Q: The target is a transglycosylase SLT domain-containing protein from Devosiaceae.

Target sequence: MTPAQRSVVWQNLFIALTRFESNYIPTVSFNETDFDPRLVERNGDPVISRGLLQISIGSANGYMCRIEDAQQLHDPETNLRCAVRIASRWVQRDGVITGGTAGAWRGMARYWSPFRRDDSRNSIMQSVRSSPGC

Starting nanobody, numbered sequentially: EVQLVESGGGLVQAGGSLRLFCAASGFTVEDYFMAWLRQAPGKRREWVALITPFGSTDYADSVKDRFTISRDNAKNTVSLQMNSLKPEDTAIYFCAREDPGRYTLWGQGTQVTVSS

Structure prediction before any mutation:
């Protein structure tokens, strides 16, 4: 796959994923700790998924996105740059965009739940299948 | 099934050391962000240390340079070496499997008590 073809695949992939995560609204947030009280940030604060790709500050910094203020994740460019970093780390390690099953998710399914359900995963992957090399 | 079991807690005098162990079954620790957290009586849970699937580590400021998290992929365990212990380190310590920002699996916890 050429660099241009890879770029198109990544663009289509993130456009489809962003629909599922935030409906393209960079200001949305979701309190994960209200859903699962066992989830906490390093300082004991609630875990809040923020922005286009629903990234929390703890996970962003676990992937070395270097976010100092959680509100920065509402900036579309910051959020997407971190999302690309997260996706690249897992796709490079696992050699697939998505795969696996519960307990052993691979690629982007390690981080984003739409890849863990057949209907949403198939919808996302359909948007990229027209790309050469898929 | 999926399980985390902590061990190695106990009573130790200030300035002493302890090593905690976390044995995982039902999943591979190398595939997950693994953490130690602690909770003192009447306080919120406090994150202590993290080891990532990519080998990097991070620590709360209060334990930095005294605690070391490590992982043994062959034994499927995570450990926490705690040196220069202080009475403020007294807590129940939990091993956790983290999906950063999403979901955490917890062990039962192990008590660490540091006497002055």
């Amino acid at each position: 796959m050429t660099p241009a073809q890879r770029s198109v695949v990544w663009q289509n992939l993130f456009i489809a994923l962003t629909r599922f995560e935030s409906n393209y609204i960079p200001t949305v947030s979701f309190n994960e700790t209200d859903f699962d009280p066992r989830l906490v940030e390093r300082n004991g604060d609630p875990v809040i998924s923020r922005g286009l790709l629903q990234i929390s500050i703890g996970s962003a910094n676990g992937y070395m996105c270097r976010i100092e203020d959680a509100q920065q994740l509402h900036d579309p460019e910051t959020n997407l740059r971190c999302a690309v970093r997260i996706a690249s780390r897992w796709v490079q390690r696992d050699g697939v965009i998505t795969g696996g099953t519960a307990g052993a998710w691979r690629g982007m399914a390690r981080y984003w739940s739409p890849f863990r359900r057949d209907d949403s995963r198939n919808s996302i992957m359909q948007s990229v299948r027209s790309s050469p090399g898929c | 099934e999926v399980q985390l079991v902590e061990s190695g807690g106990g009573l130790v005098q200030a300035g002493g050391s302890l090593r905690l162990f976390c044995a995982a079954s039902g999943f591979t620790v190398e595939d997950y962000f693994m953490a130690w957290l602690r909770q003192a009586p009447g306080k919120r849970r406090e994150w202590v240390a993290l080891i990532t699937p990519f080998g990097s580590t991070d620590y709360a400021d209060s334990v930095k340079d005294r605690f070391t998290i490590s992982r043994d992929n062959a034994k499927n365990t995570v450990s926490l070496q705690m040196n220069s212990l202080k009475p403020e380190d007294t807590a129940i310590y939990f091993c956790a499997r983290e999906d950063p920002g999403r979901y955490t699996l917890w062990g039962q916890g192990t008590q660490v008590t540091v006497s002055s």

A: All structures and binding outcomes here are computed predictions, and none has been measured.

Q: In the binder's CDR3, T104 grazes target L39. Rate T104I: is it predicted to help, hurt or be neutral?

A: It helps, and becomes the current lead. Isoleucine brushes target R38 as well as L39, and its greasier side chain probably suits their nonpolar carbons.

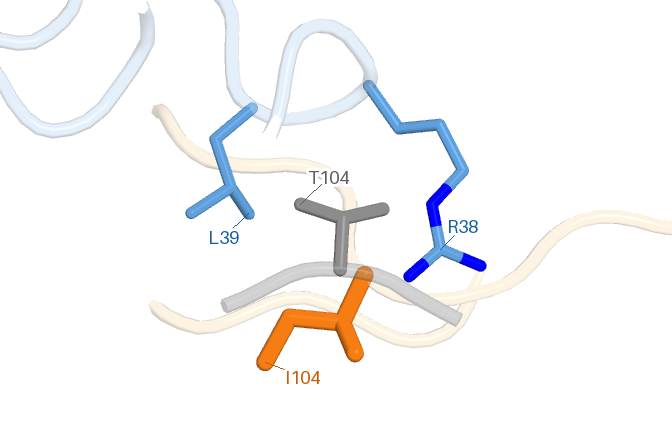
T104I beside target R38 and L39, with the old side chain gray, the new one orange and target residues blue. Only one of the repeated predictions is pictured each time, with dashes for its possible hydrogen bonds; a bond that most other predictions lack is treated as absent in the text.

Q: CDR3's P100 rests against target S59, G62 and Y63, sharing a backbone hydrogen bond with S59. Could P100R boost predicted affinity?

A: No, it likely reduces it sharply. No reliable binding pose emerges. A long, charged arginine may not fit here with the loop otherwise unchanged.

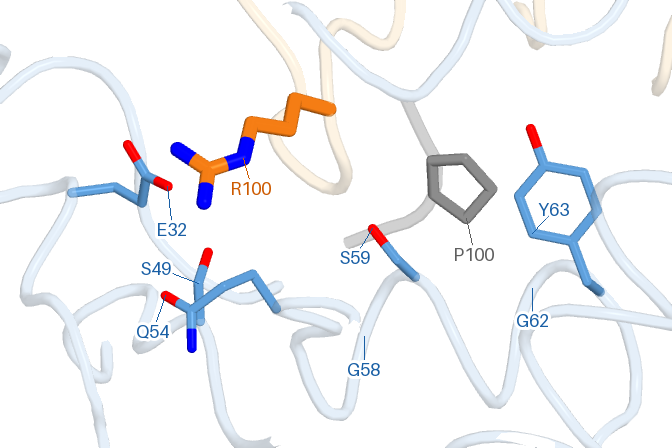
P100R overlaid on the earlier pose, near target S59, G62 and Y63.

Q: In CDR2, L50 skims target R42 and P53 lies against target W90. Do L50T, P53W and P100F together make the modelled binder stick better?

A: No, they make it far worse, leaving no convincing complex. Two bulky rings replacing prolines could crowd the interface, but no single replacement can be blamed.

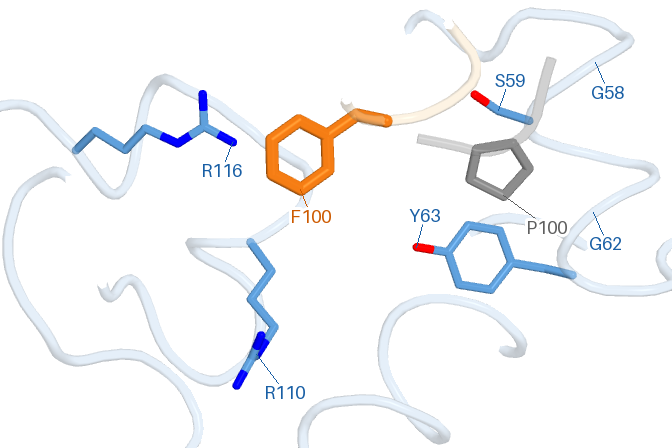
P100F overlaid on the earlier pose, near target S59, G62 and Y63.

Q: CDR3's R102 leans on target L39 and V47. How do the predictions rate L50T, P100R and R102G together?

A: They help greatly, and all three enter the current lead. R100 forms a salt bridge with target D36 and packs against L39, while T50 and G102 make only light contact. Binder Y103 gains a backbone hydrogen bond with target V40, and I104 settles against R38, though binder E30 and E98 lose polar contacts. Since P100R fares badly alone, glycine may give the loop freedom to accommodate it, but the credit belongs to the set.

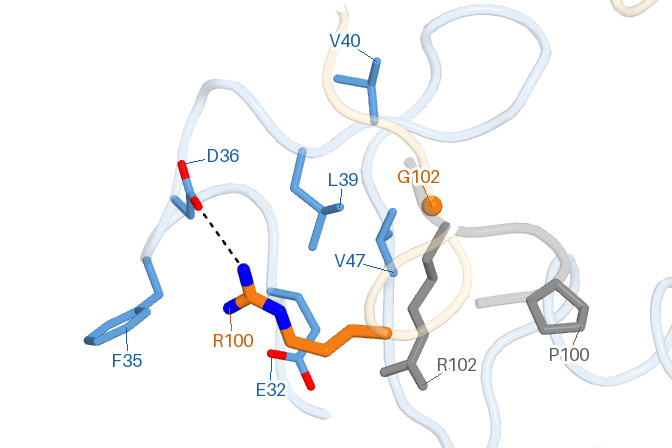
P100R and R102G near target D36, L39 and V47, with the old binder overlaid on the new pose.

Q: Besides that backbone bond, CDR3's Y103 presses on target R42. Could Y103I strengthen predicted binding?

A: No, it likely weakens it. Both contacts survive and others appear elsewhere, so the contacts don't explain the loss. A flat ring may simply suit arginine better.

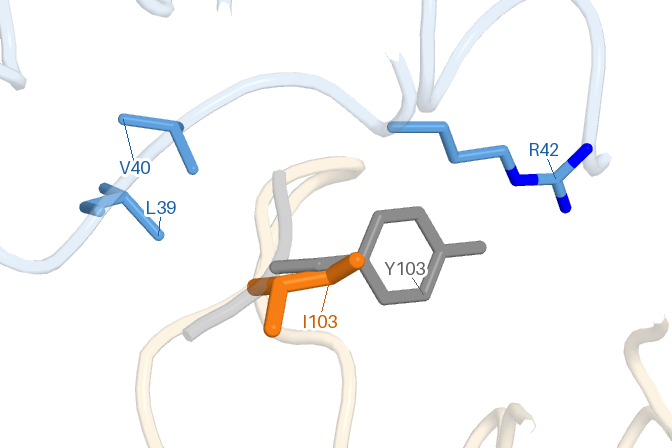
Y103I beside target V40 and R42.

Q: CDR2's F54 nestles among target Y63, R89, W90 and R93. Does F54L improve the computed binding?

A: No, it makes it much worse, with no dependable pose. This patch of aromatics and arginines probably needs a broad ring, which leucine lacks.

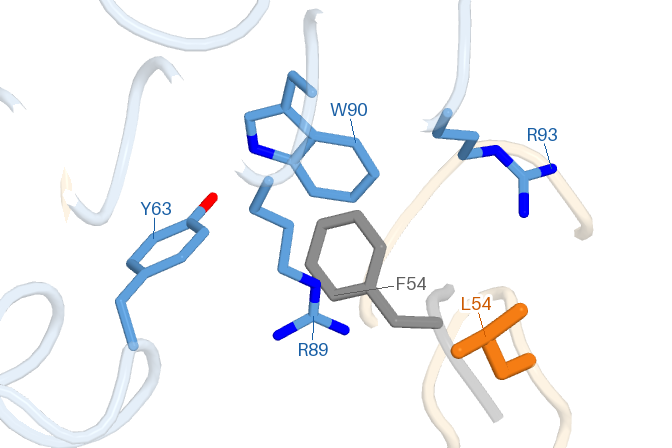
F54L among target Y63, R89, W90 and R93.

Q: CDR1's F33 covers target G62 and Y63. What is the predicted verdict on F33N?

A: It hurts badly. Asparagine only grazes target R89, and binder F54 loses its hold on Y63 and W90, despite new backbone bonds elsewhere. The two phenylalanines seem to work as one hydrophobic unit.

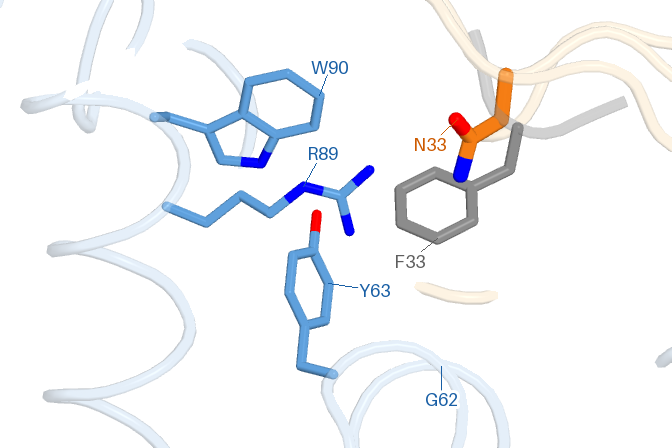
F33N near target G62, Y63 and R89.

Q: CDR2's S56 has no lasting contact with the target. Could S56T raise predicted affinity?

A: No, it likely stays level, so the current lead keeps serine. Threonine makes no stable contact either, presumably leaving its extra methyl with nothing to do.

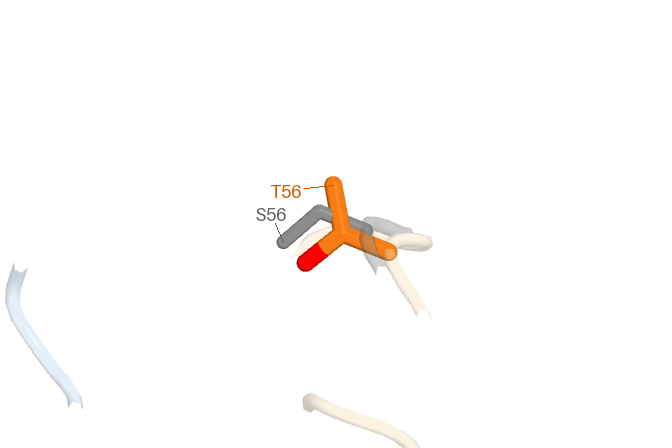
S56T, with no target residue close enough to draw.

Q: CDR3's G102 lightly touches target L39, V40 and V47. Is G102L expected to make the binder stick better?

A: No, far worse. Leucine brushes only L39, although binder D31 gains a salt bridge with target R110. The loop probably depends on glycine's small size or flexibility.

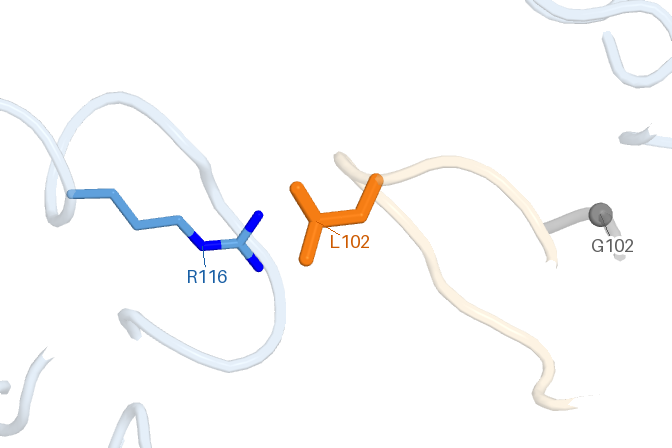
G102L with target R116, the old binder overlaid on the new pose.

Q: CDR1's E30 skims target R93, while R100 pairs with target D36. Rate the predicted effect of E30P, R100I and G102F together.

A: They hurt severely. P30 still skims R93, I100 meets target Y111 and F102 meets target E32, but the salt bridge is gone, and binder Y103 and I104 lose their grip on V40, R42 and R38. CDR3 appears to shift, though no one replacement is isolated.

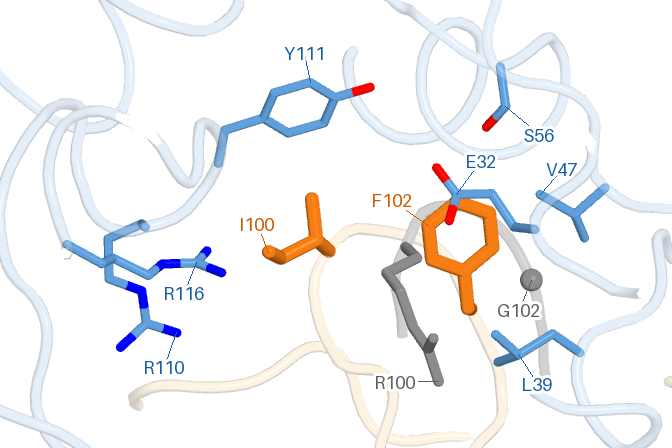
R100I and G102F near target E32, L39 and Y111.

Q: CDR1's Y32 just reaches target R110. Could Y32K, with F54V and Y103L at the aromatic contacts described above, boost predicted binding?

A: No, it likely drops steeply, and no credible pose remains. Losing the F54 ring might suffice, given F54L, but the three effects can't be separated.

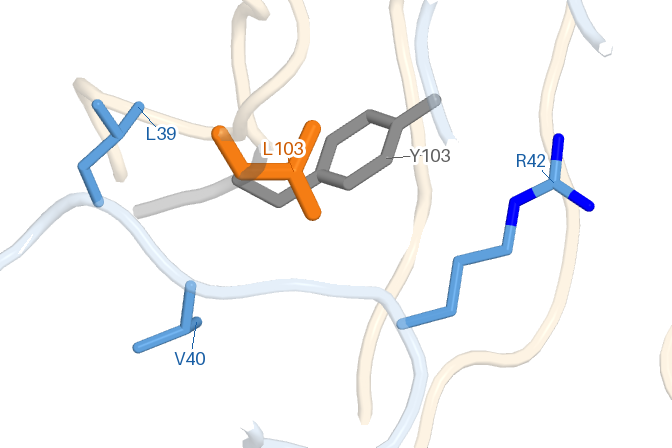
Y103L beside target L39, V40 and R42.

Q: CDR1's D31 makes a salt bridge with target R93 and a backbone hydrogen bond to R110. Does D31Q tighten modelled binding?

A: No, it makes it worse. The backbone bond stays, but neutral glutamine loses the salt bridge. Negative charge probably matters beside these arginines.

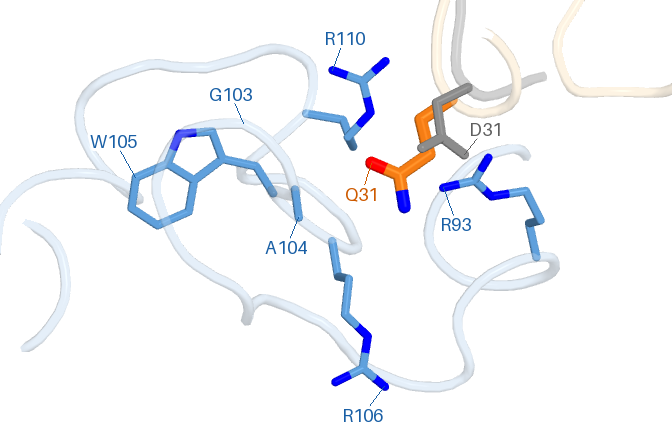
D31Q near target R93 and R110.

Q: F33 and F54 share target Y63, and G102 sits by target L39. How do F33L, F54L and G102W rate together in the predictions?

A: They hurt heavily, yielding no trustworthy pose. This fits the earlier losses at each position, without showing which matters most.

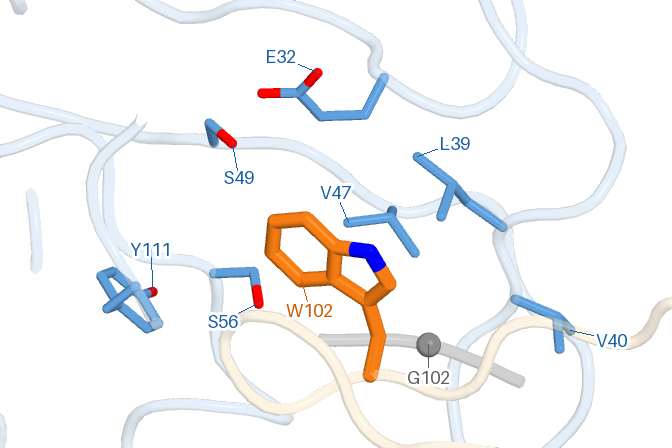
G102W near target L39, V40 and V47.

Q: CDR3's D99 makes slight contact with target L39. Could D99W boost computed affinity?

A: No, it likely reduces it. Tryptophan does pack against L39, and binder D58 gains a salt bridge with target R42, so the contacts leave the decline unexplained.

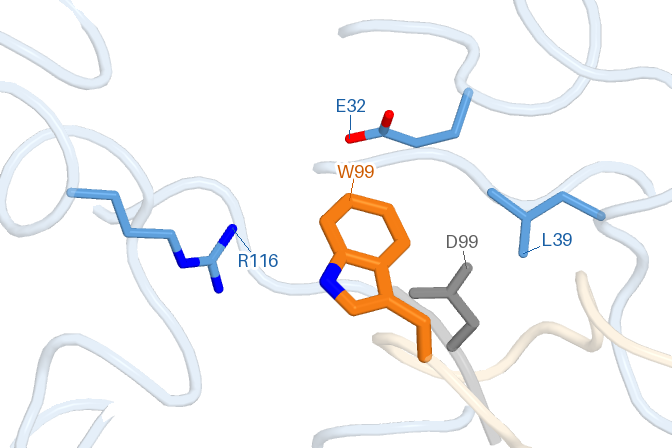
D99W near target E32 and L39.

Q: From that same light contact with L39, is D99Y predicted to make the binder stick better?

A: Yes, it improves binding and joins the current lead. Tyrosine also packs against L39, while binder D31 gains packing on target R110, P53 on R93, and R100 a backbone hydrogen bond to S59. Its smaller ring may cover the leucine while letting the loops settle better than tryptophan does.

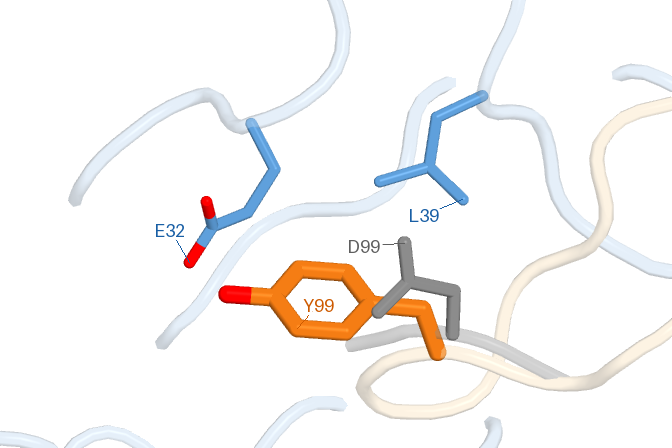
D99Y near target E32 and L39.

Q: CDR3's I104 lies against target R38 and L39. Rate I104D: what is the expected effect?

A: It hurts a great deal. Aspartate hardly reaches either residue, and binder R100 loses its links to target S59 and Y111. Despite the arginine, this spot seems to want nonpolar packing rather than opposite charge.

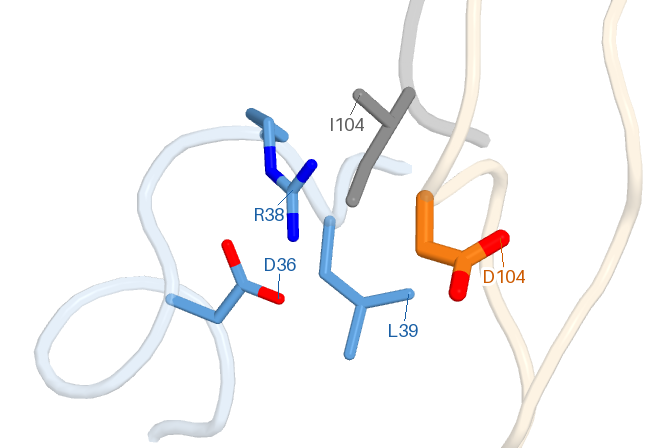
I104D near target D36, R38 and L39.

Q: Could I104M, against the same two target residues, boost predicted binding?

A: No, it likely reduces it. Methionine packs on both, so the contacts offer no explanation. Isoleucine's stiffer, branched shape may fit better.

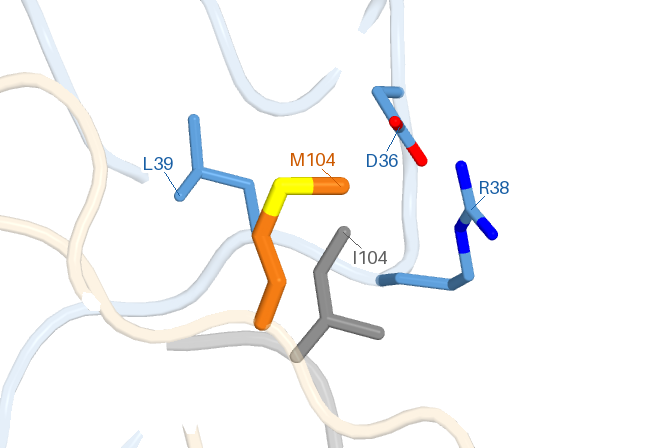
I104M near target D36, R38 and L39.

Q: Which design is best overall?

A: The one carrying L50T, D99Y, P100R, R102G and T104I. It is predicted to bind far better than the start, with a confidently modelled interface.

Its sequence: EVQLVESGGGLVQAGGSLRLFCAASGFTVEDYFMAWLRQAPGKRREWVATITPFGSTDYADSVKDRFTISRDNAKNTVSLQMNSLKPEDTAIYFCAREYRGGYILWGQGTQVTVSS

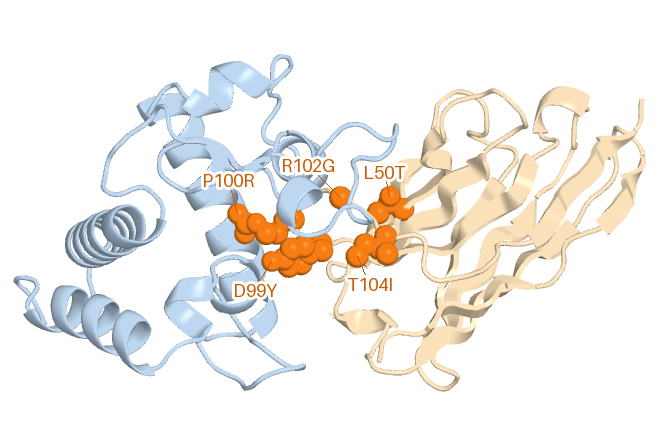
The final complex, with the target pale blue, the binder pale orange and the changed side chains as orange spheres.

Q: What does this target want from a binder?

A: The predictions favor aromatic rings at binder 33 and 54, covering the helical patch around target Y63 and W90, and an acid at 31 for target R93.

Along the target loop from R38 to R42, they favor tyrosine at binder 99, tyrosine at 103 and isoleucine at 104, with framework residues R45, W47 and W106 adding packing. They also favor arginine at 100, seen to help only alongside G102 and T50. In the best design it pairs with target E32, rather than D36, and hydrogen-bonds to S49 and the backbone of Q54 and Y111.

They disfavor losing either phenylalanine ring, neutralizing D31, adding bulk at 102, tryptophan at 99, isoleucine at 103, and aspartate or methionine at 104.